The target is an acyl-CoA thioester hydrolase from Desulfovibrionales.

Target sequence: MPKLSENFPQPEVWHKHKVFYGETDAMGVVYYANYLKWFEIARNTYISQQGLTYSEIEAKGVFLPVREAHCRYYKPAHFDEIIYIRAAISEWKRASFKFIYEITNYEKSIVLALGYTVHPCVDKKGKPIAVPSWLKQACTIT

Starting minibinder sequence: DVNLSDEEFKEGAKILDAMSDSDIRKLFEAFKKKSPESLREMRKLVVKILVMGEDSETINRVMAKVTKVYRQVAQ

The predicted pose of the binder on its target:
């Protein structure tokens, strides 16, 4: 069984989420694709903690699509459970960066899922551009 | 979230650009004295003012200065 990372990158966020009925199948187990939506919510919380929104970043001509998404499921989440989505940027490359995620139970004692997403930086035409240094600077200290 | 006009963002960014390392340190130290949370909130505001109020080259330069000073104060 995977353990909660002791060396998780900083800054990080912990997004608290209560599992809705509409996120589950007939057996009360969360449908796998909703984990990717939870990753997106955690990224929005992360960016908000830096003082920005994705719309504001896009207004500066910087677009951050998802190129890769990965989720590994260890234990199911169920309707009405409270879970946490832990997120941080783990790696910066010249024209991309990587978010990593850990999803836990309420007590933050059990890992339910692990994942990552990879984000190229592109202009409005979809052409790769370097990660702006201001964006990297905004995301290095909490 | 902050309700500033475009003009208010530009004016705030000009003020931040003109501030020395010492001026920025005094600003952050004053908010740190109130609480660690108020320091974090002040940093968030500074980031938003710079991004919304300046062009990319100015943002990069001033953000580097602000981040350097913030790290010194926050440790």
């Amino acid at each position: 069984m995977p353990k909660l990372s002791e060396n998780f990158p900083q800054p990080e966020v912990w997004h608290k989420h209560k599992v809705f009925y509409g996120e589950t199948d007939a057996m009360g187990v969360v449908y796998y694709a909703n984990y990717l939506k939870w990753f997106e919510i955690a990224r929005n919380t992360y960016i908000s903690q830096q003082g920005l929104t994705y719309s504001e970043i896009e207004a500066k001509g910087v677009f951050l699509p998802v190129r890769e998404a990965h989720c590994r499921y260890y234990k199911p989440a169920h309707f009405d459970e409270i879970i946490y989505i832990r997120a941080a940027i783990s790696e910066w490359k010249r024209a991309s960066f990587k978010f990593i995620y850990e999803i836990t139970n309420y007590e933050k004692s059990i890992v339910l899922a692990l994942g990552y997403t990879v984000h190229p930086c592109v202009d409005k035409k979809g052409k790769p551009i370097a990660v702006p240094s201001w964006l990297k600077q905004a995301c290095t200290i909490t | 979230d902050v309700n500033l006009s475009d003009e208010e963002f530009k004016e705030g960014a000009k003020i931040l650009d003109a501030m020395s390392d010492s001026d920025i340190r005094k600003l952050f130290e004053a908010f740190k004295k109130k609480s660690p949370e108020s320091l974090r909130e002040m940093r968030k505001l500074v980031v938003k003012i710079l991004v919304m109020g300046e062009d990319s080259e100015t943002i990069n330069r001033v953000m580097a200065k602000v981040t350097k000073v913030y790290r010194q104060v926050a440790q």

Every structure and every effect on binding described here is a computed prediction, not a measurement.

The first variant, R71T in the binder's helix 4, ranks about the same as the starting design. Arginine hydrogen-bonds to target T140 and rests against target I141, whereas the shorter threonine only grazes I141. That hydrogen bond therefore seems dispensable. The starting design remains the parent sequence, the best so far, on which the next variant is built.

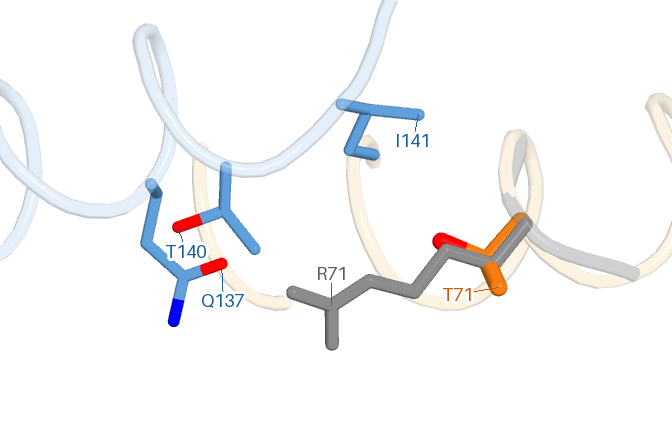
R71T beside target Q137, T140 and I141, with the old side chain in gray, the new one in orange and target residues in blue. Each close-up shows one of several predicted models, with close polar atoms joined by dashes; only those that persist from model to model count as bonds in the text.

R43L, in helix 3, ranks worse and is dropped. Arginine hydrogen-bonds to target Q50 and to the target backbone at Q137, A138 and I141. Leucine has no side-chain donors and simply lies against I141. Binder R40 picks up hydrogen bonds to target Q49 and Q50, but these apparently cannot replace a residue that ties two stretches of the target together.

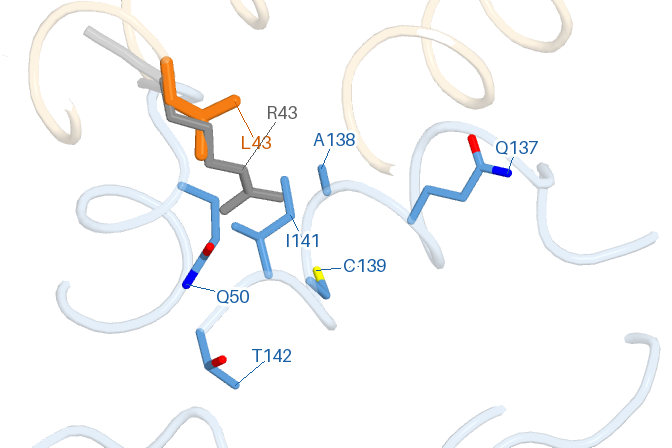
R43L among target Q50, Q137, A138, C139, I141 and T142.

A74K, near the end of helix 4, is superior by the score and enters the parent sequence. Alanine has no steady contact with the target, while lysine reaches target I141 and T142 and hydrogen-bonds to the T142 backbone. Its long, amine-tipped side chain probably helps by extending the interface along the target's C-terminus.

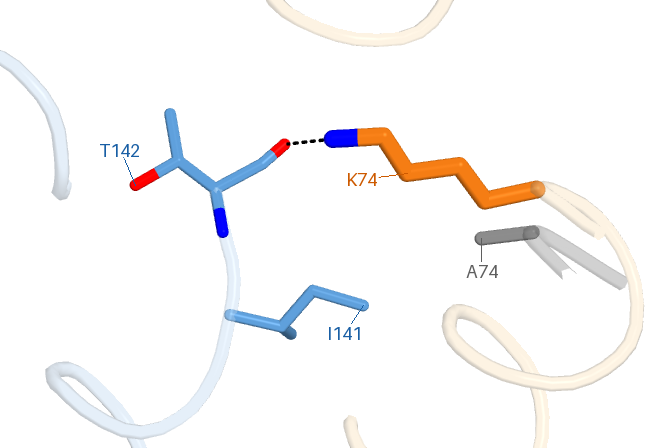
A74K with target I141 and T142.

M63F, in the middle of helix 4, ranks far worse than the new parent sequence. Like methionine, phenylalanine sits against target W134 and Q137, and it also reaches A138. However, binder N60 loses its packing against target W134, as does binder K74 against target I141. The rigid ring may disturb how the rest of the helix settles.

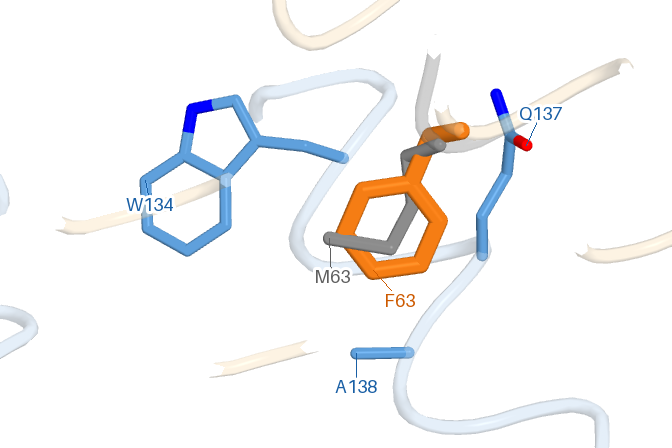
M63F against target W134, Q137 and A138.

At the same position, M63L is expected to hurt, though less severely. Leucine still meets target W134 and Q137, and new contacts appear, including backbone hydrogen bonds from the binder to Q137. Yet binder N60 loses its bond to target S133 and its packing against W134, and binder Y70 no longer packs against target T142. Flexible, unbranched methionine seems to fit better than either replacement, and it stays.

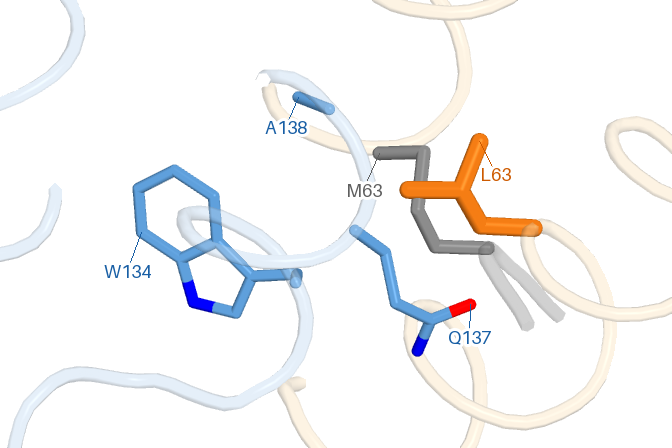
M63L against target W134, Q137 and A138.

S56Y+N60I, both in helix 4, is far inferior by the score. In the parent sequence, binder S56 only brushes target W134, while binder N60 leans on that residue and hydrogen-bonds to its backbone and to target S133. The variant cannot be placed on the target with confidence. Isoleucine's lack of a polar group is a plausible cause, but the bulky tyrosine could also be responsible.

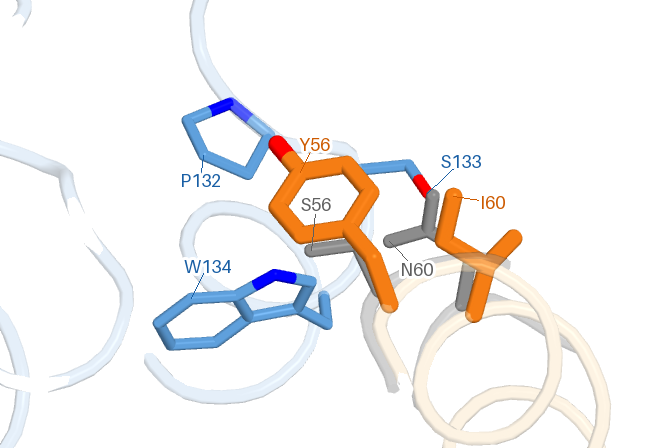
S56Y+N60I near target P132, S133 and W134.

E54G+R71T ranks better, and both substitutions are carried forward. In the loop between helices 3 and 4, glycine keeps the backbone hydrogen bond to target K60. Binder T71 gives up the bond to target T140 but stays against I141, and binder I59 gains contact with target K60. Since R71T alone made little difference, the glycine may be the useful change, perhaps by relaxing the loop. That earlier test lacked A74K, however, so the attribution is uncertain.

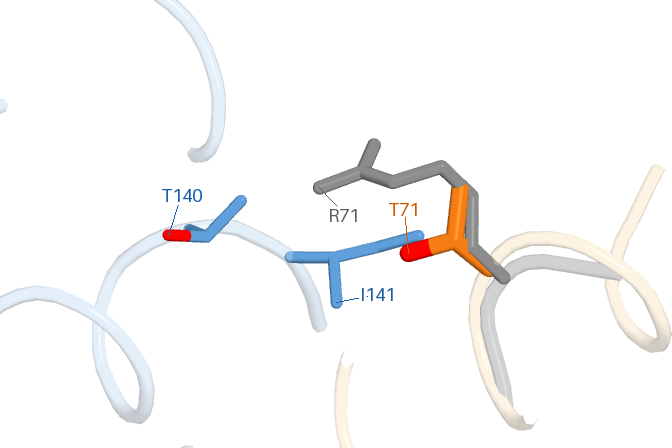
R71T with target T140 and I141.

The helix 3 pair K44L+V47L is expected to hurt considerably. Binder K44 lies along target Q49, Q50 and G51, of which leucine retains only Q50. Binder L47 keeps target L52 and adds A138. Despite some gains elsewhere, binder R43 loses its bond to target Q50, and binder K48 leaves target G51. The helix may be seated differently, but neither substitution can be blamed alone.

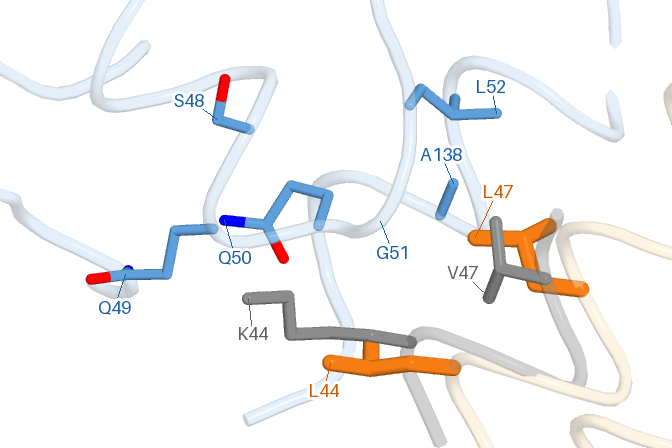
K44L+V47L with target S48, Q49, Q50, G51, L52 and A138.

K44M ranks level with the parent sequence and is not adopted. Methionine covers target Q49, Q50 and G51 just as lysine does. This suggests that the position relies on a long, flexible chain lying across the surface, and that the positive charge matters little.

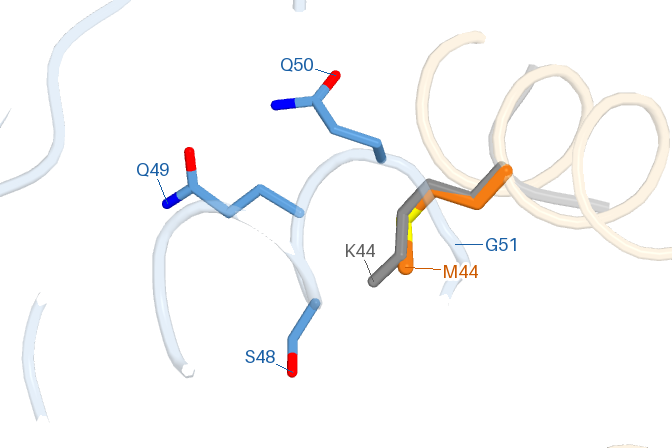
K44M alongside target S48, Q49, Q50 and G51.

With I59W+A64S in helix 4, the design ranks far worse. Binder I59 touches both target K60 and W134; tryptophan keeps W134 and hydrogen-bonds to target Q137, but leaves K60. Serine loses alanine's faint contact with Q137. Farther away, binder R43 loses its bond to the target I141 backbone. A large ring shifting the binder would explain this, although the two substitutions are not tested separately.

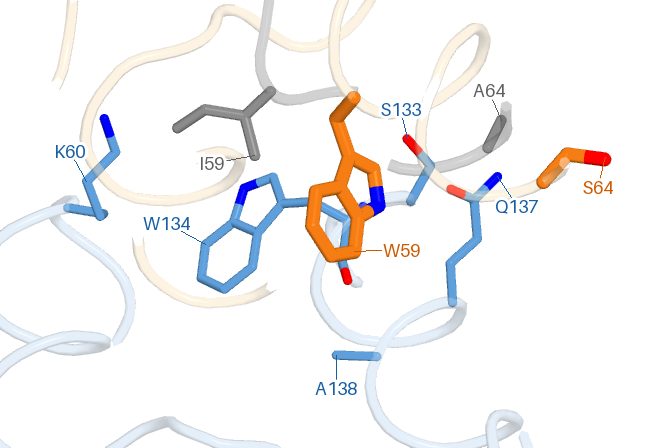
I59W+A64S with target K60, S133, W134, Q137 and A138.

V51I, late in helix 3, is markedly inferior by the score. Isoleucine preserves valine's contacts with target L52, K60 and W134, including the backbone hydrogen bond to K60. The only loss is between binder K48 and target G51, so the contacts do not explain a drop this large. The site may have no room for one more carbon.

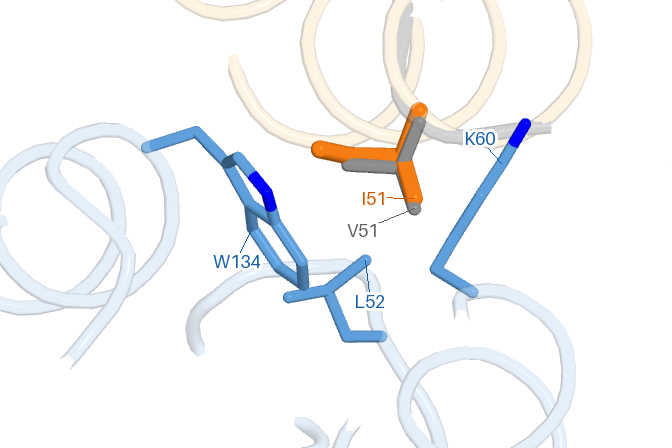
V51I among target L52, K60 and W134.

K44H ranks far worse than the parent sequence. Histidine touches target Q49 and G51 and hydrogen-bonds to the Q49 backbone, but no longer covers Q50. Binder R40, R43 and K48 also lose interactions with target T142, I141 and G51, respectively. Given that methionine is tolerated here, a short, rigid ring probably follows this surface poorly, even when it adds a hydrogen bond.

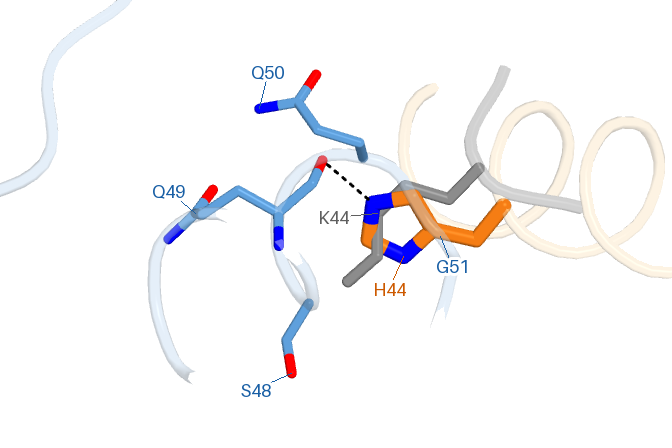
K44H alongside target S48, Q49, Q50 and G51.

N60Y+M63F is expected to hurt greatly. Tyrosine merely rests against target S133, giving up asparagine's hydrogen bonds to S133 and the W134 backbone. Phenylalanine again adds target A138 to methionine's contacts, while binder I59 parts from target K60. Because M63F was already very unfavorable alone, the tyrosine's own cost is unclear; it evidently offers no rescue.

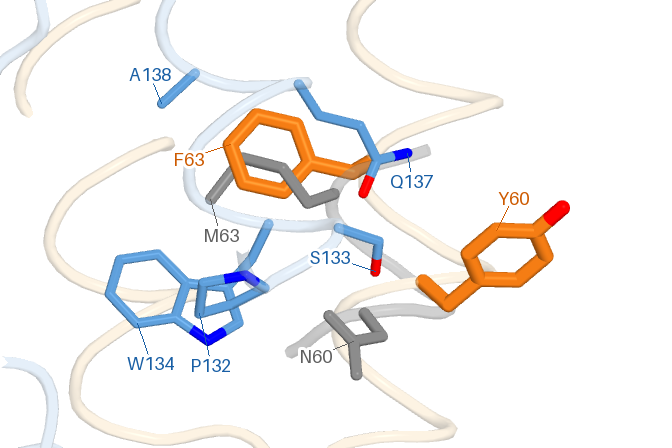
N60Y+M63F with target P132, S133, W134, Q137 and A138.

A64L leaves the ranking essentially unchanged, so alanine stays. Leucine turns a glancing contact with target Q137 into a fuller one. This helix 4 position appears to have room for a larger side chain, but a nonpolar group beside a polar glutamine may contribute little.

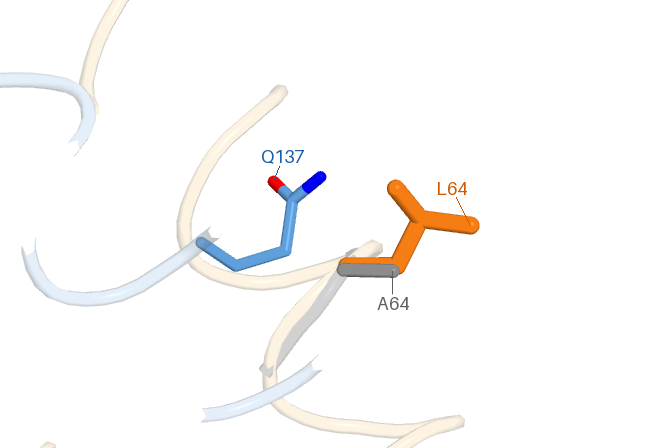
A64L next to target Q137.

I59T ranks better and joins the parent sequence. Threonine keeps isoleucine's contacts with target K60 and W134 and adds a hydrogen bond to K60. Nearby, binder K48 shifts its packing from target G51 to E56, and the binder V51 side chain eases away from target K60. A small branched residue with a hydroxyl plausibly suits a spot bordered by both an aromatic ring and a lysine amine.

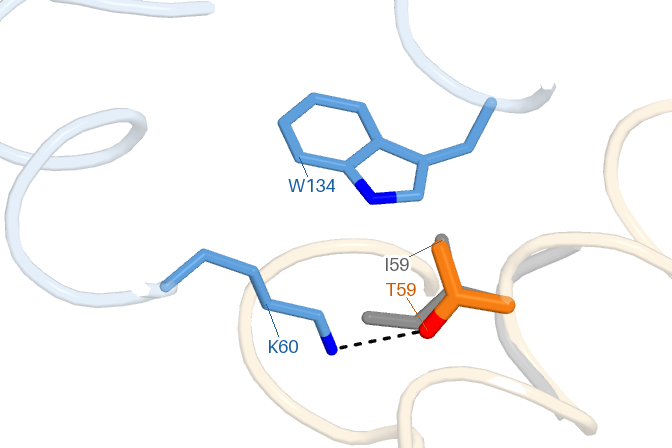
I59T with target K60 and W134.

V47T, in helix 3, is inferior by the score and is not kept. Threonine has nearly the shape of valine and still meets target L52. Binder M63 gains target A138, while binder R43 loses its packing against target I141. The likely cost is polarity: unlike the lysine facing binder T59, a leucine side chain offers a hydroxyl no partner.

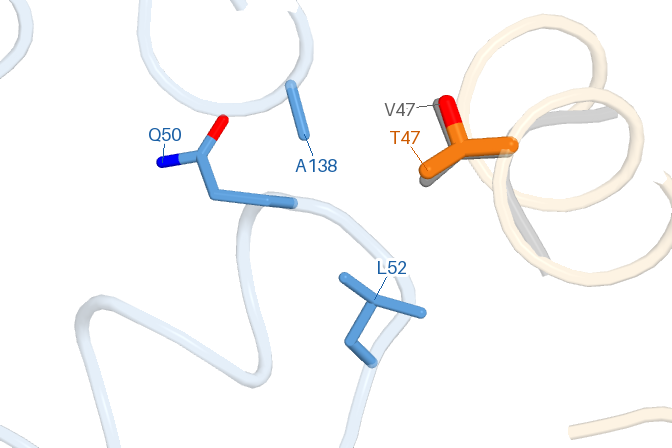
V47T near target Q50, L52 and A138.

Y70W, in helix 4, ranks far worse. Tyrosine lies against target I141 and T142 and hydrogen-bonds to the T142 backbone, whereas tryptophan scarcely reaches either residue. Binder R40, T71 and K74 also lose interactions with these two residues, which suggests that tyrosine holds the target's tail where the others can engage it.

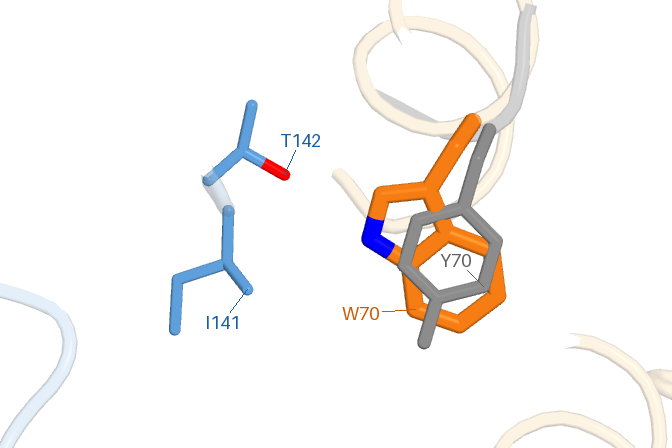
Y70W with target I141 and T142.

V51W is expected to hurt severely. Valine nestles against target L52 and W134 while its backbone bonds to target K60. With tryptophan, no reliable arrangement of the complex emerges, so there are no new contacts to read. Together with V51I, the result points to a tight size limit.

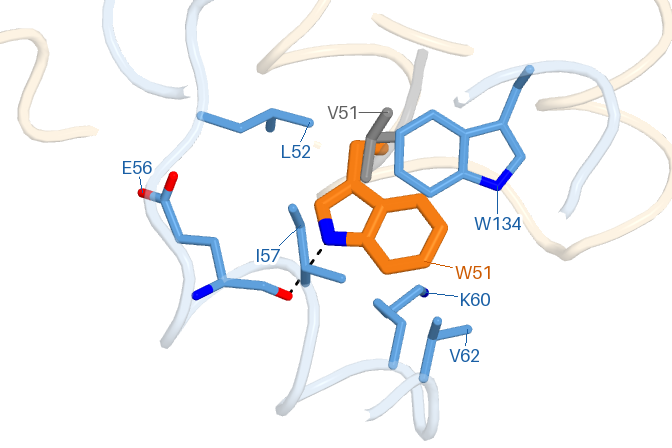
V51W among target L52, E56, I57, K60, V62 and W134.

L50R+K74T is far inferior by the score and is set aside. Binder L50, in helix 3, only skims target K60, while binder K74 engages target I141 and T142. The variant's placement on the target is too uncertain to interpret. Threonine may be too short to replace lysine, or arginine may disturb the binder's own fold; the pair cannot distinguish these explanations.

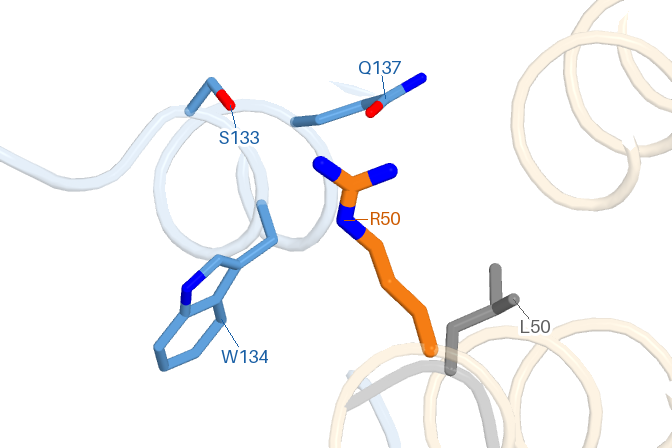
L50R with target S133, W134 and Q137.

The best design overall carries E54G+I59T+R71T+A74K. It ranks far better than the starting design, and its interface is predicted with confidence.

Final sequence: DVNLSDEEFKEGAKILDAMSDSDIRKLFEAFKKKSPESLREMRKLVVKILVMGGDSETTNRVMAKVTKVYTQVKQ

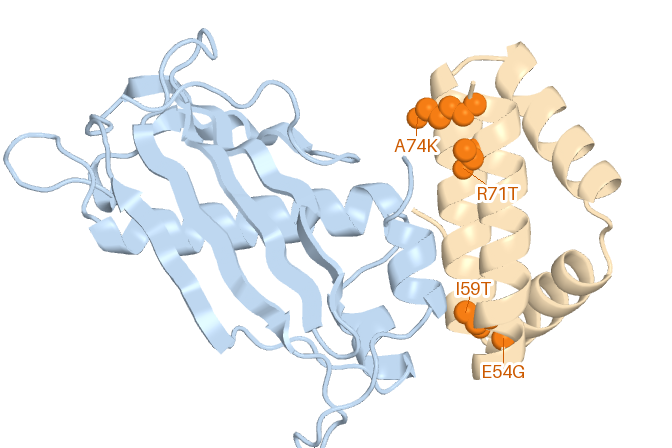
The final complex, with the target in pale blue, the binder in pale orange and side chains that differ from the start as orange spheres.

For this target, the predictions favor a close fit along binder helices 3 and 4. On helix 3, that means arginine at 43 to bridge target Q50 and the backbone near the C-terminus, and a long, flexible lysine or methionine at 44. Small, nonpolar valines suit 47 and 51, against target L52 and, for 51, W134. Binder K48 forms a salt bridge with target E56, although no variant tests its importance.

In the loop and helix 4, the favored residues are threonine at 59 to bond with target K60, flexible methionine at 63 against target W134 and Q137, and tyrosine at 70 and lysine at 74 to hold target I141 and T142. Glycine at 54 and hydrogen-bonding asparagine at 60 also look favorable, though the evidence comes only from paired substitutions. Positions 64 and 71 tolerate the changes tried alone. The predictions argue against extra bulk at 51 or 70, rings at 44 or 63, a hydroxyl at 47 and removing the hydrogen-bond donors at 43. A new local contact is seldom expected to help if it dislodges the ones around it.